User: The target is DNA topoisomerase IV from Flavobacterium, and the binder is a nanobody. How does the starting design sit on it?

Target: MKNISSFILMLLFISCAKSQSIDCKKVHIGNFELNSKVSGKTKIVRTEKYQFETNEFMNVKSRYDIVWIDDCHYELRNRKLLSGTDKYNGEPTDIFKIEIVKIEGSKIFVKTSANFAKEVYDGEIDIVK

Starting design: QVQLQESGGGLVQAGGSLRLSCAASGSISNDLMLTWYRQAPGKQREWVATMTPLGFLKYASSVEGRFTLSRDNAKNTVYLQMNSLKPEDTAVYYCNLIMDVRDYWGQGTQVTVSS

Predicted structure:
């Protein structure tokens, strides 16, 4: 009675507590792309401290500070326009919050939110070699 | 081909309100980026507010809390509600639409706020 009940309870807790881990550190640095039906392709270069973005249609090059809250959660802060004319402006206090929810092949699936809005949106980021 | 027309500008006393409209003619996508800019005489064009493709609404700090974006999909129109207007809000207001990797501009509407 005691051993069977404890064993069943332990298996239920272990099963409920475990989820697949995502190796999010693999994408902390590298080259990526965002594709938008609206603004086209944004090329991303991610370094230890920065995310650089280039969009040729928008004629914009920009840089964010990147801050990893944990392995699979990062924030983009302190956007700086490096070249071009900025059609999407922001404030120094703007923070985009990104959660990596899945990495499959060359695709990163994310949830994106911001400190200036209530909504959370799903997105995809392509890994580029 | 899309064309944009701003309307709703005019002369208003400080503290008053105006609602600007940016109406699109032609076929538009649900996925778009719409931005309001303004330009006062002798000054550079200033960003005011953006409706992003994801649906985020973003405002310049000078107008946040006073200006509100909204969209009426049935009328293909985006509105800028401007409350608590100040003389420094005096400018020509322009809407810019980005859709299907194309860039569209309206011709502007004058807003004049008297003290």
């Amino acid at each position: 009675m005691k051993n069977i009940s404890s064993f069943i309870l332990m298996l239920l807790f272990i099963s409920c507590a475990k989820s697949q881990s995502i190796d999010c550190k693999k994408v902390h640095i590298g080259n990526f792309e965002l594709n938008s039906k609206v603004s086209g392709k944004t090329k991303i270069v991610r370094t230890e401290k920065y995310q650089f973005e280039t969009n040729e249609f928008m004629n914009v090059k920009s840089r964010y500070d990147i801050v990893w809250i944990d392995d699979c959660h990062y924030e983009l802060r302190n956007r700086k326009l490096l070249s071009g004319t900025d059609k999407y402006n922001g404030e120094p206090t703007d923070i985009f919050k990104i959660e990596i929810v899945k990495i499959e092949g060359s695709k990163i699936f994310v949830k994106t939110s911001a400190n200036f809005a209530k909504e959370v949106y799903d997105g995809e980021i392509d890994i580029v070699k | 081909q899309v064309q944009l027309q701003e309307s709703g500008g005019g002369l208003v006393q400080a503290g008053g309100s105006l609602r600007l409209s940016c109406a699109a003619s032609g076929s538009i996508s649900n996925d778009l980026m719409l931005t309001w800019y303004r330009q006062a005489p002798g000054k550079q064009r200033e960003w005011v507010a953006t409706m992003t493709p994801l649906g985020f609404l973003k405002y310049a700090s000078s107008v946040e809390g006073r200006f509100t974006l909204s969209r009426d999909n049935a009328k293909n129109t985006v509105y800028l509600q401007m409350n608590s207007l100040k003389p420094e809000d005096t400018a020509v207001y322009y809407c810019n639409l980005i859709m299907d990797v194309r860039d569209y501009w309206g011709q502007g509407t004058q807003v004049t706020v008297s003290s």

Model: All structures and outcomes here are computed, and none is measured. Numbering is sequential along each chain, with no antibody scheme.

The nanobody mainly covers target loops. In CDR3, Ile98 rests on target Val38, Phe57 and Met58, while Val101 pairs its backbone with Val38. In CDR2, Phe56 lies on a patch around target Phe116. Binder Asp31, Lys58 and Asp103 form salt bridges with target Lys37, Asp94 and Lys87, respectively. Framework residues Tyr37, Trp47 and Ser61 meet the target loop from Lys87 to Glu91. Each variant is compared with the parent sequence, the best design so far.

User: How does predicted affinity respond to D31E/L54F/L57K?

Model: Asp31 pairs with target Lys37, Leu54 contacts target Tyr121 through packing and a backbone hydrogen bond, and Leu57 grazes target Phe116. Predicted affinity falls sharply. No reliable pose emerges, so contacts cannot show which change is responsible.

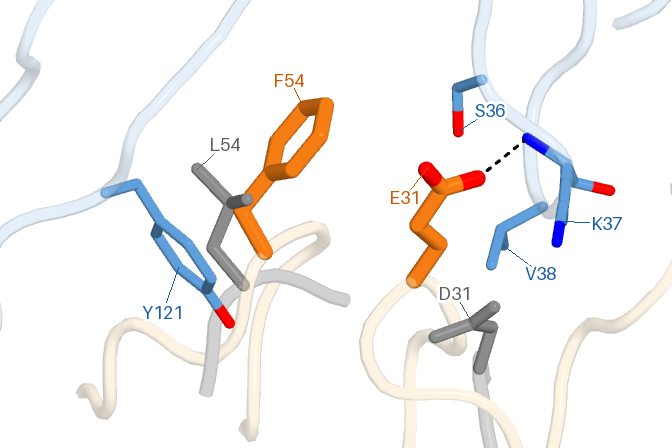
D31E and L54F near target Lys37 and Tyr121, with old side chains gray, new ones orange and target residues blue. Here and below, any dashes link polar atoms that lie close in one sampled model; a bond that most other predictions lack is treated as absent in the text.

User: Which way does L32P/L57I/K58N shift affinity?

Model: The leucines brush target Val38 and Phe116, while Lys58 bridges to target Asp94 and leans on Phe116. The predicted shift is downward. Asn58 keeps both partners but offers Asp94 only a hydrogen bond, and the binder's Asp31 salt bridge also disappears. The light contacts persist, so lost charge pairing is a plausible cause.

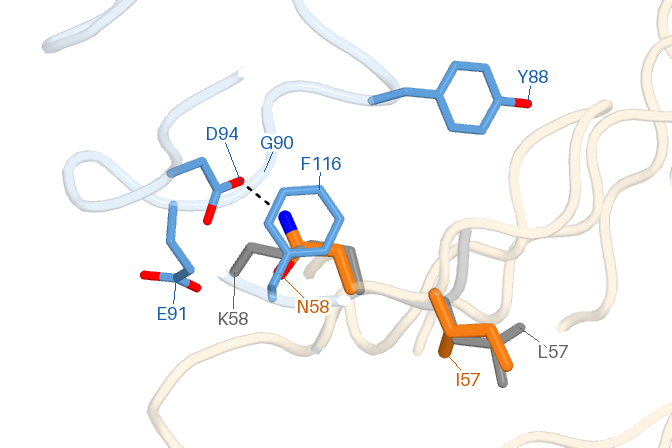
K58N and L57I near target Asp94 and Phe116.

User: Does the binder attach better after T52V/V101I?

Model: Thr52 rests on target Tyr88, and Val101 meets target Val38 and Phe57. No, it is predicted to attach about as before, and the parent sequence stays. Val52 leaves Tyr88, which binder Lys58 now touches. Ile101 keeps the backbone bond and adds target Gly40, so small gains and losses may cancel.

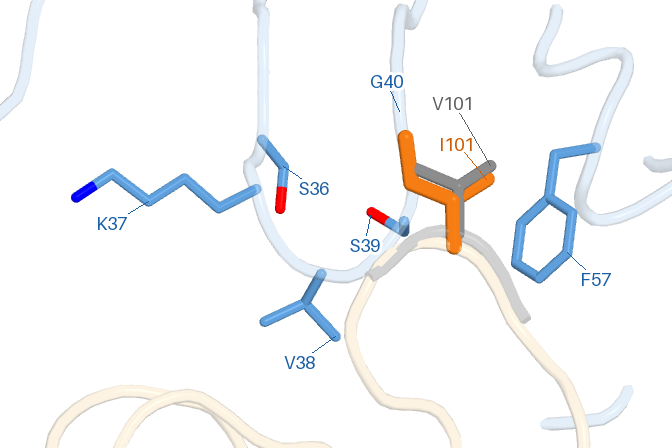
V101I near target Val38, Gly40 and Phe57.

User: Can I order P53I/K58R without worrying about losing binding?

Model: Pro53 sits against target Val38, and Lys58 engages target Asp94 and Phe116. Binding is expected to improve, so this variant becomes the parent sequence. Both new residues keep those partners, while binder Met33 and Thr50 lose their packing against target Tyr88. Arginine's broad, flat charged group may suit an acid beside an aromatic ring, but neither change can be credited alone.

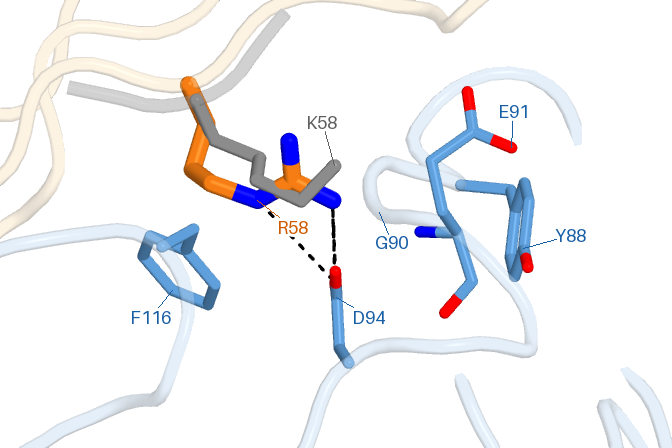
K58R near target Asp94 and Phe116.

User: What does T52F/L57Y/V101Y do to predicted affinity?

Model: Thr52 and Leu57 now lack steady target contacts. Val101 bonds to the backbone of target Val38 and touches Ser39, Gly40 and Phe57. Predicted affinity drops steeply, with no dependable pose. Three added rings may be hard to accommodate in this parent sequence.

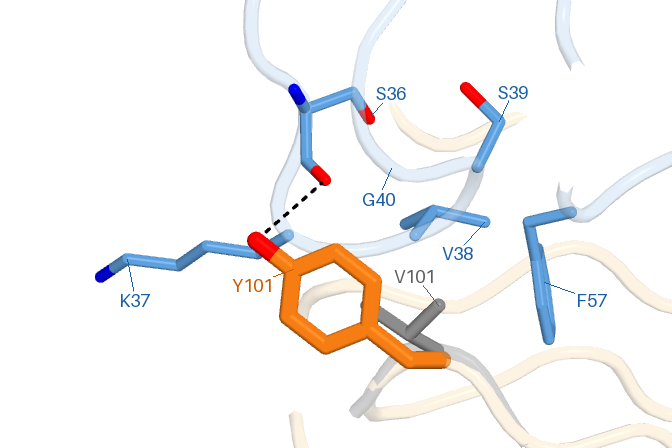
V101Y near target Val38, Ser39, Gly40 and Phe57.

User: In which direction does D31F/L57F/Y59L move affinity?

Model: Asp31 now only skims target Val38, Leu57 has no steady partner, and Tyr59 brushes target Glu91. The predicted move is far downward. The complex cannot be modelled reliably, and those slight original contacts do not explain so large a loss.

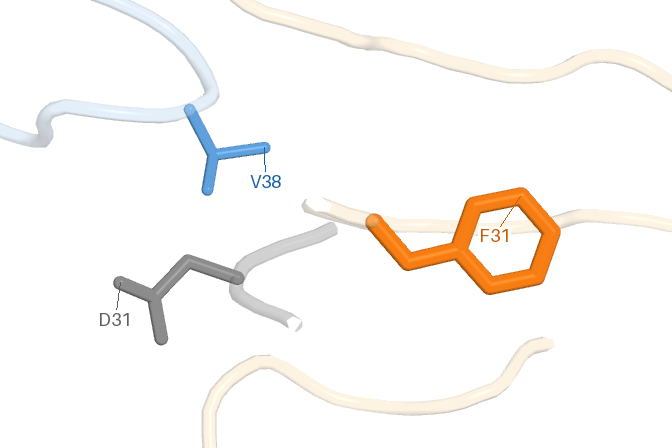
D31F near target Val38, with the variant laid onto the parent's pose.

User: Does T52F/V101Y attach better than the parent sequence?

Model: Thr52 has no steady partner, while Val101 lies along target Val38 to Gly40 and Phe57. No, predicted attachment is much weaker, again without a trustworthy pose. The earlier loss with this pair therefore does not require L57Y.

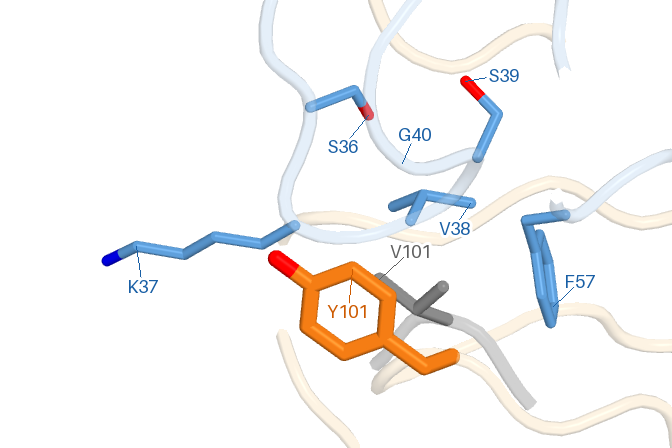
V101Y beside target Ser36 to Gly40 and Phe57.

User: Is L32F/R58Y safe to order?

Model: Leu32 grazes target Val38, and Arg58 pairs with target Asp94 while resting on Phe116. No, binding is expected to drop. Phe32 still makes only slight contact. Tyr58 lies against target Tyr88, Gly90 and Phe116, and binder Met33 and Trp47 gain contacts around target Lys87. The salt bridge is gone, however, and the extra contacts apparently do not compensate.

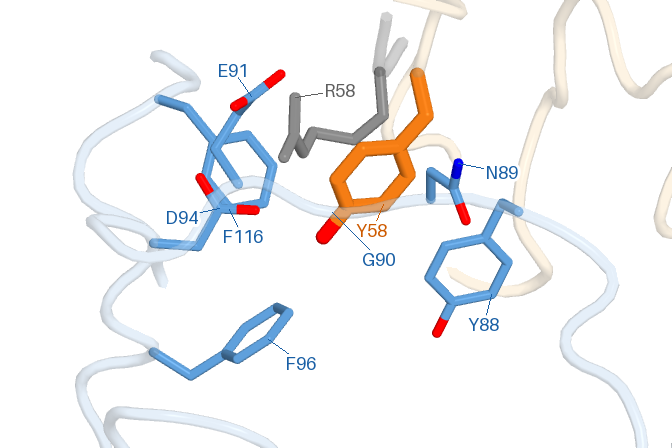
R58Y near target Tyr88, Gly90, Asp94 and Phe116.

User: What happens to predicted affinity with F56V/D100M?

Model: Phe56 covers target Ser113, Phe116, Ala117 and Tyr121, and Asp100 shares a backbone hydrogen bond with target Lys37. Predicted affinity falls heavily, and the pose is uncertain. Valine is probably too small to cover that patch, though replacing Asp100 may also disturb CDR3.

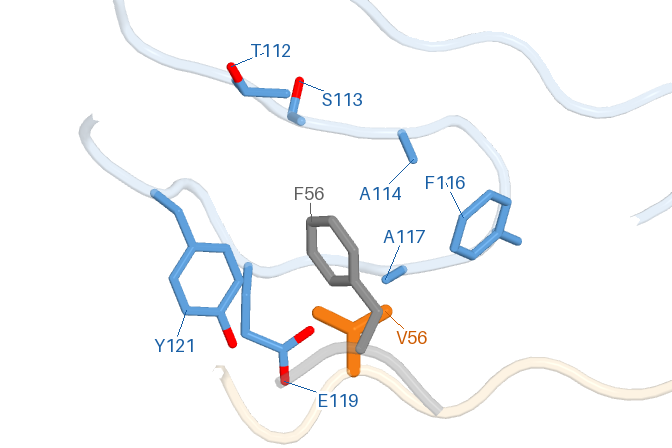
F56V near target Phe116, Ala117 and Tyr121, with the variant laid onto the parent's pose.

User: Does M33Y/R58K/R102W push affinity up or down?

Model: Met33 lightly touches target Val38 and Met58, Arg58 engages target Asp94 and Phe116, and Arg102 skims target Val38 and Phe57. Predicted affinity goes far down, with no reliable pose. Lysine makes the Asp94 bridge in the starting design, so the two bulky additions are the likelier cause, though neither is isolated.

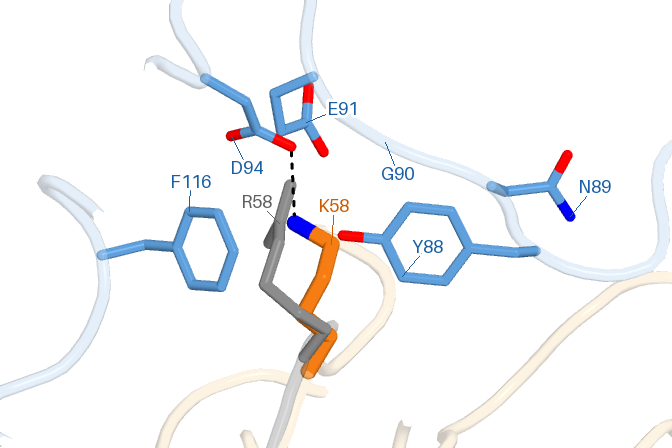
R58K near target Asp94 and Phe116.

User: Is attachment better with Y59N/V101I?

Model: Tyr59 grazes target Glu91, and Val101 meets target Val38 to Gly40 and Phe57. No, modelled attachment is about the same, so the parent sequence stays. Asn59 remains marginal, Ile101 keeps the backbone bond but leaves target Ser39, and binder Arg58 picks up Glu91. Isoleucine again seems tolerated without evident benefit.

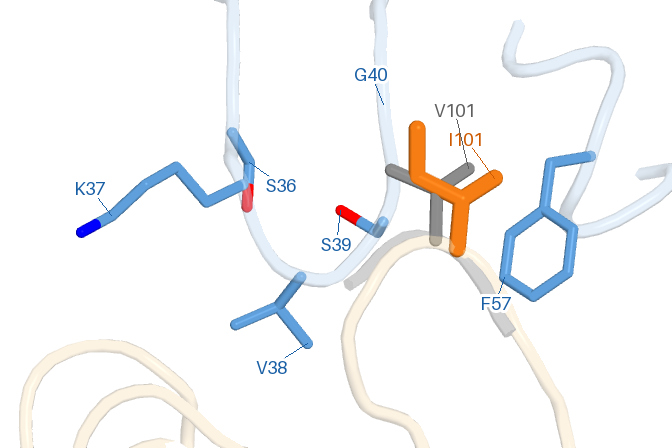
V101I near target Val38, Ser39, Gly40 and Phe57.

User: Can I order L32F/M33F/R58K and expect to keep binding?

Model: Leu32 and Met33 brush target Val38, with Met33 also near target Met58, and Arg58 holds target Asp94 and Phe116. No, predicted binding drops greatly. Phe32 stays peripheral, and Lys58 keeps both partners and adds target Tyr88. Phe33 presses on target Val38 and Ser39, while binder Val101 loses Ser39. A ring at 33 may crowd the CDR3 contact, but the contacts alone hardly account for so large a drop.

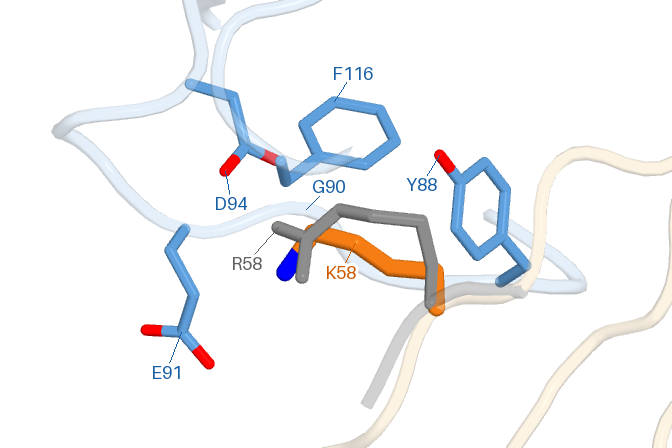
R58K near target Tyr88, Asp94 and Phe116.

User: How does predicted affinity change with T52F/I53P/V101Y?

Model: Thr52 has no steady contact, Ile53 rests on target Val38, and Val101 lies along target Val38 to Gly40 and Phe57. Predicted affinity rises, and this variant becomes the parent sequence. Tyr101 keeps the backbone bond and spreads over target Lys37, Gly40 and Phe57. Pro53 touches Val38, while Phe52 finds no steady partner. Binder Ile98 trades target Phe57 for Ser39, and binder Phe56 leaves target Tyr121.

Only position 53 separates this variant from T52F/V101Y, so restoring proline makes the difference. Its constrained backbone may shape CDR2 to accommodate the neighboring Phe52. The separate contributions of the two rings remain unknown.

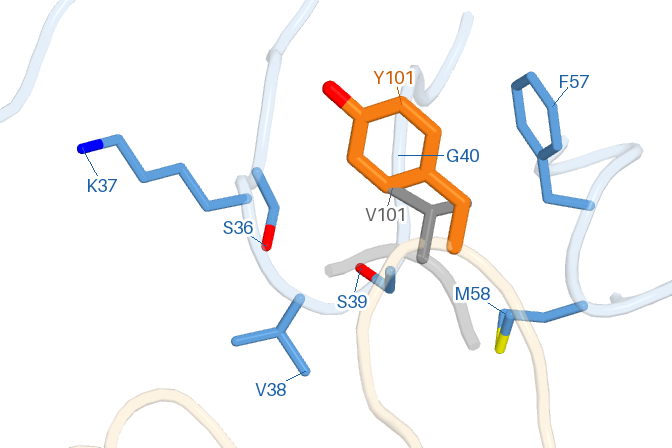
V101Y near target Lys37, Val38, Gly40 and Phe57.

User: Which way does affinity go with M33D/I98V/D103E?

Model: Met33 skims target Val38 and Asn89, Ile98 sits against target Val38, Ser39 and Met58, and Asp103 pairs with target Lys87. Predicted affinity goes sharply down, without a dependable pose. A charge near hydrophobic Val38, reduced packing at 98 and a longer acid at 103 could each contribute.

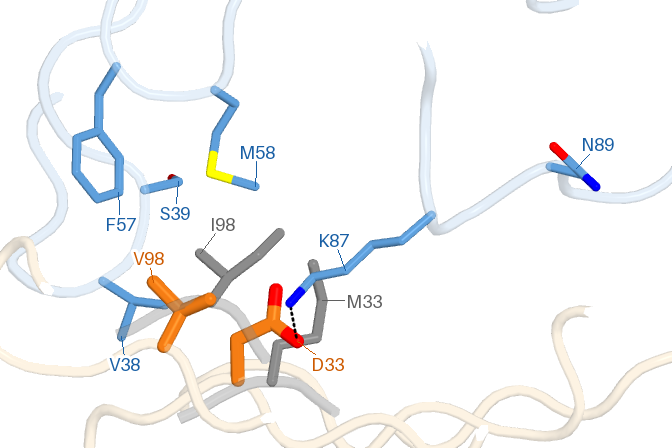
I98V and M33D near target Val38, Met58 and Asn89.

User: Does I98W/D103R make the binder attach better?

Model: Ile98 nestles against target Val38, Ser39 and Met58, and Asp103 bridges to target Lys87. No, it is predicted to attach far less well, and no reliable pose emerges. Tryptophan may overfill the space, and arginine would put a positive charge beside Lys87.

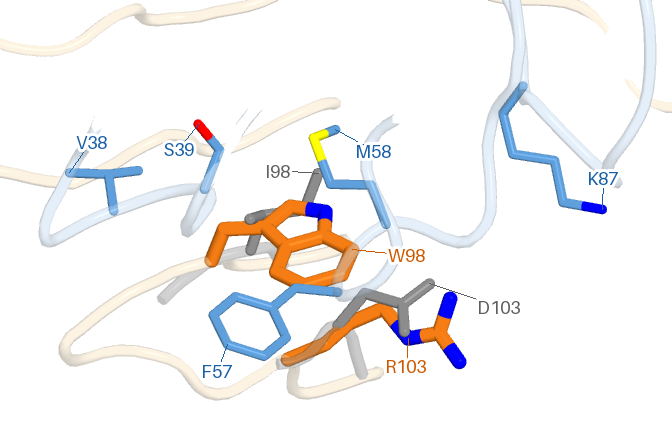
I98W and D103R near target Val38, Met58 and Lys87.

User: Which design is best overall, and what does this target want?

Model: The best carries T52F/K58R/V101Y relative to the start. Its predicted binding is far better, and its interface is modelled with confidence.

Final design: QVQLQESGGGLVQAGGSLRLSCAASGSISNDLMLTWYRQAPGKQREWVATMFPLGFLRYASSVEGRFTLSRDNAKNTVYLQMNSLKPEDTAVYYCNLIMDYRDYWGQGTQVTVSS

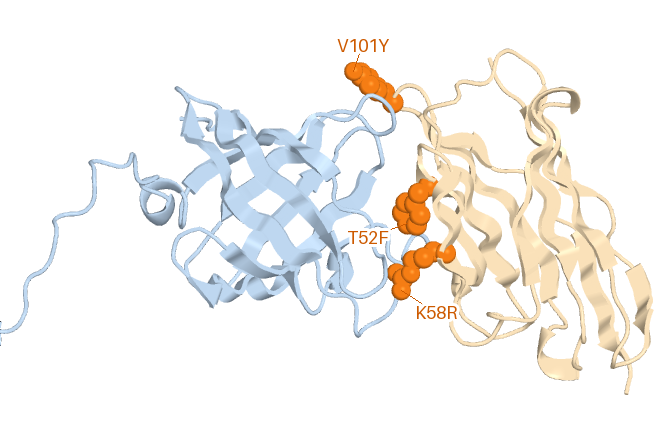
The whole final complex, with the target pale blue, the binder pale orange and side chains that differ from the start as orange spheres.

The predictions favor two salt bridges: a positive residue at binder 58, arginine in the best design, for target Asp94, and binder Asp103 for target Lys87. They also favor an aromatic Phe56 against target Phe116 and Ala117, and a medium-sized hydrophobic Ile98 against target Val38, Ser39 and Met58. Binder position 101 supplies a backbone bond to Val38, and tyrosine there does well alongside Phe52 and Pro53. Framework Tyr37, Trp47, Ser61 and Trp105 hold the target's Lys87 to Glu91 loop, though no variant tests them.

The predictions argue against combining Phe52 and Tyr101 with Ile53. They also disfavor variants with a neutral residue at binder 58, a small one at 56, a ring or acid at 33, or replacements at 98 and 103, although these warnings all rest on changes made in combination.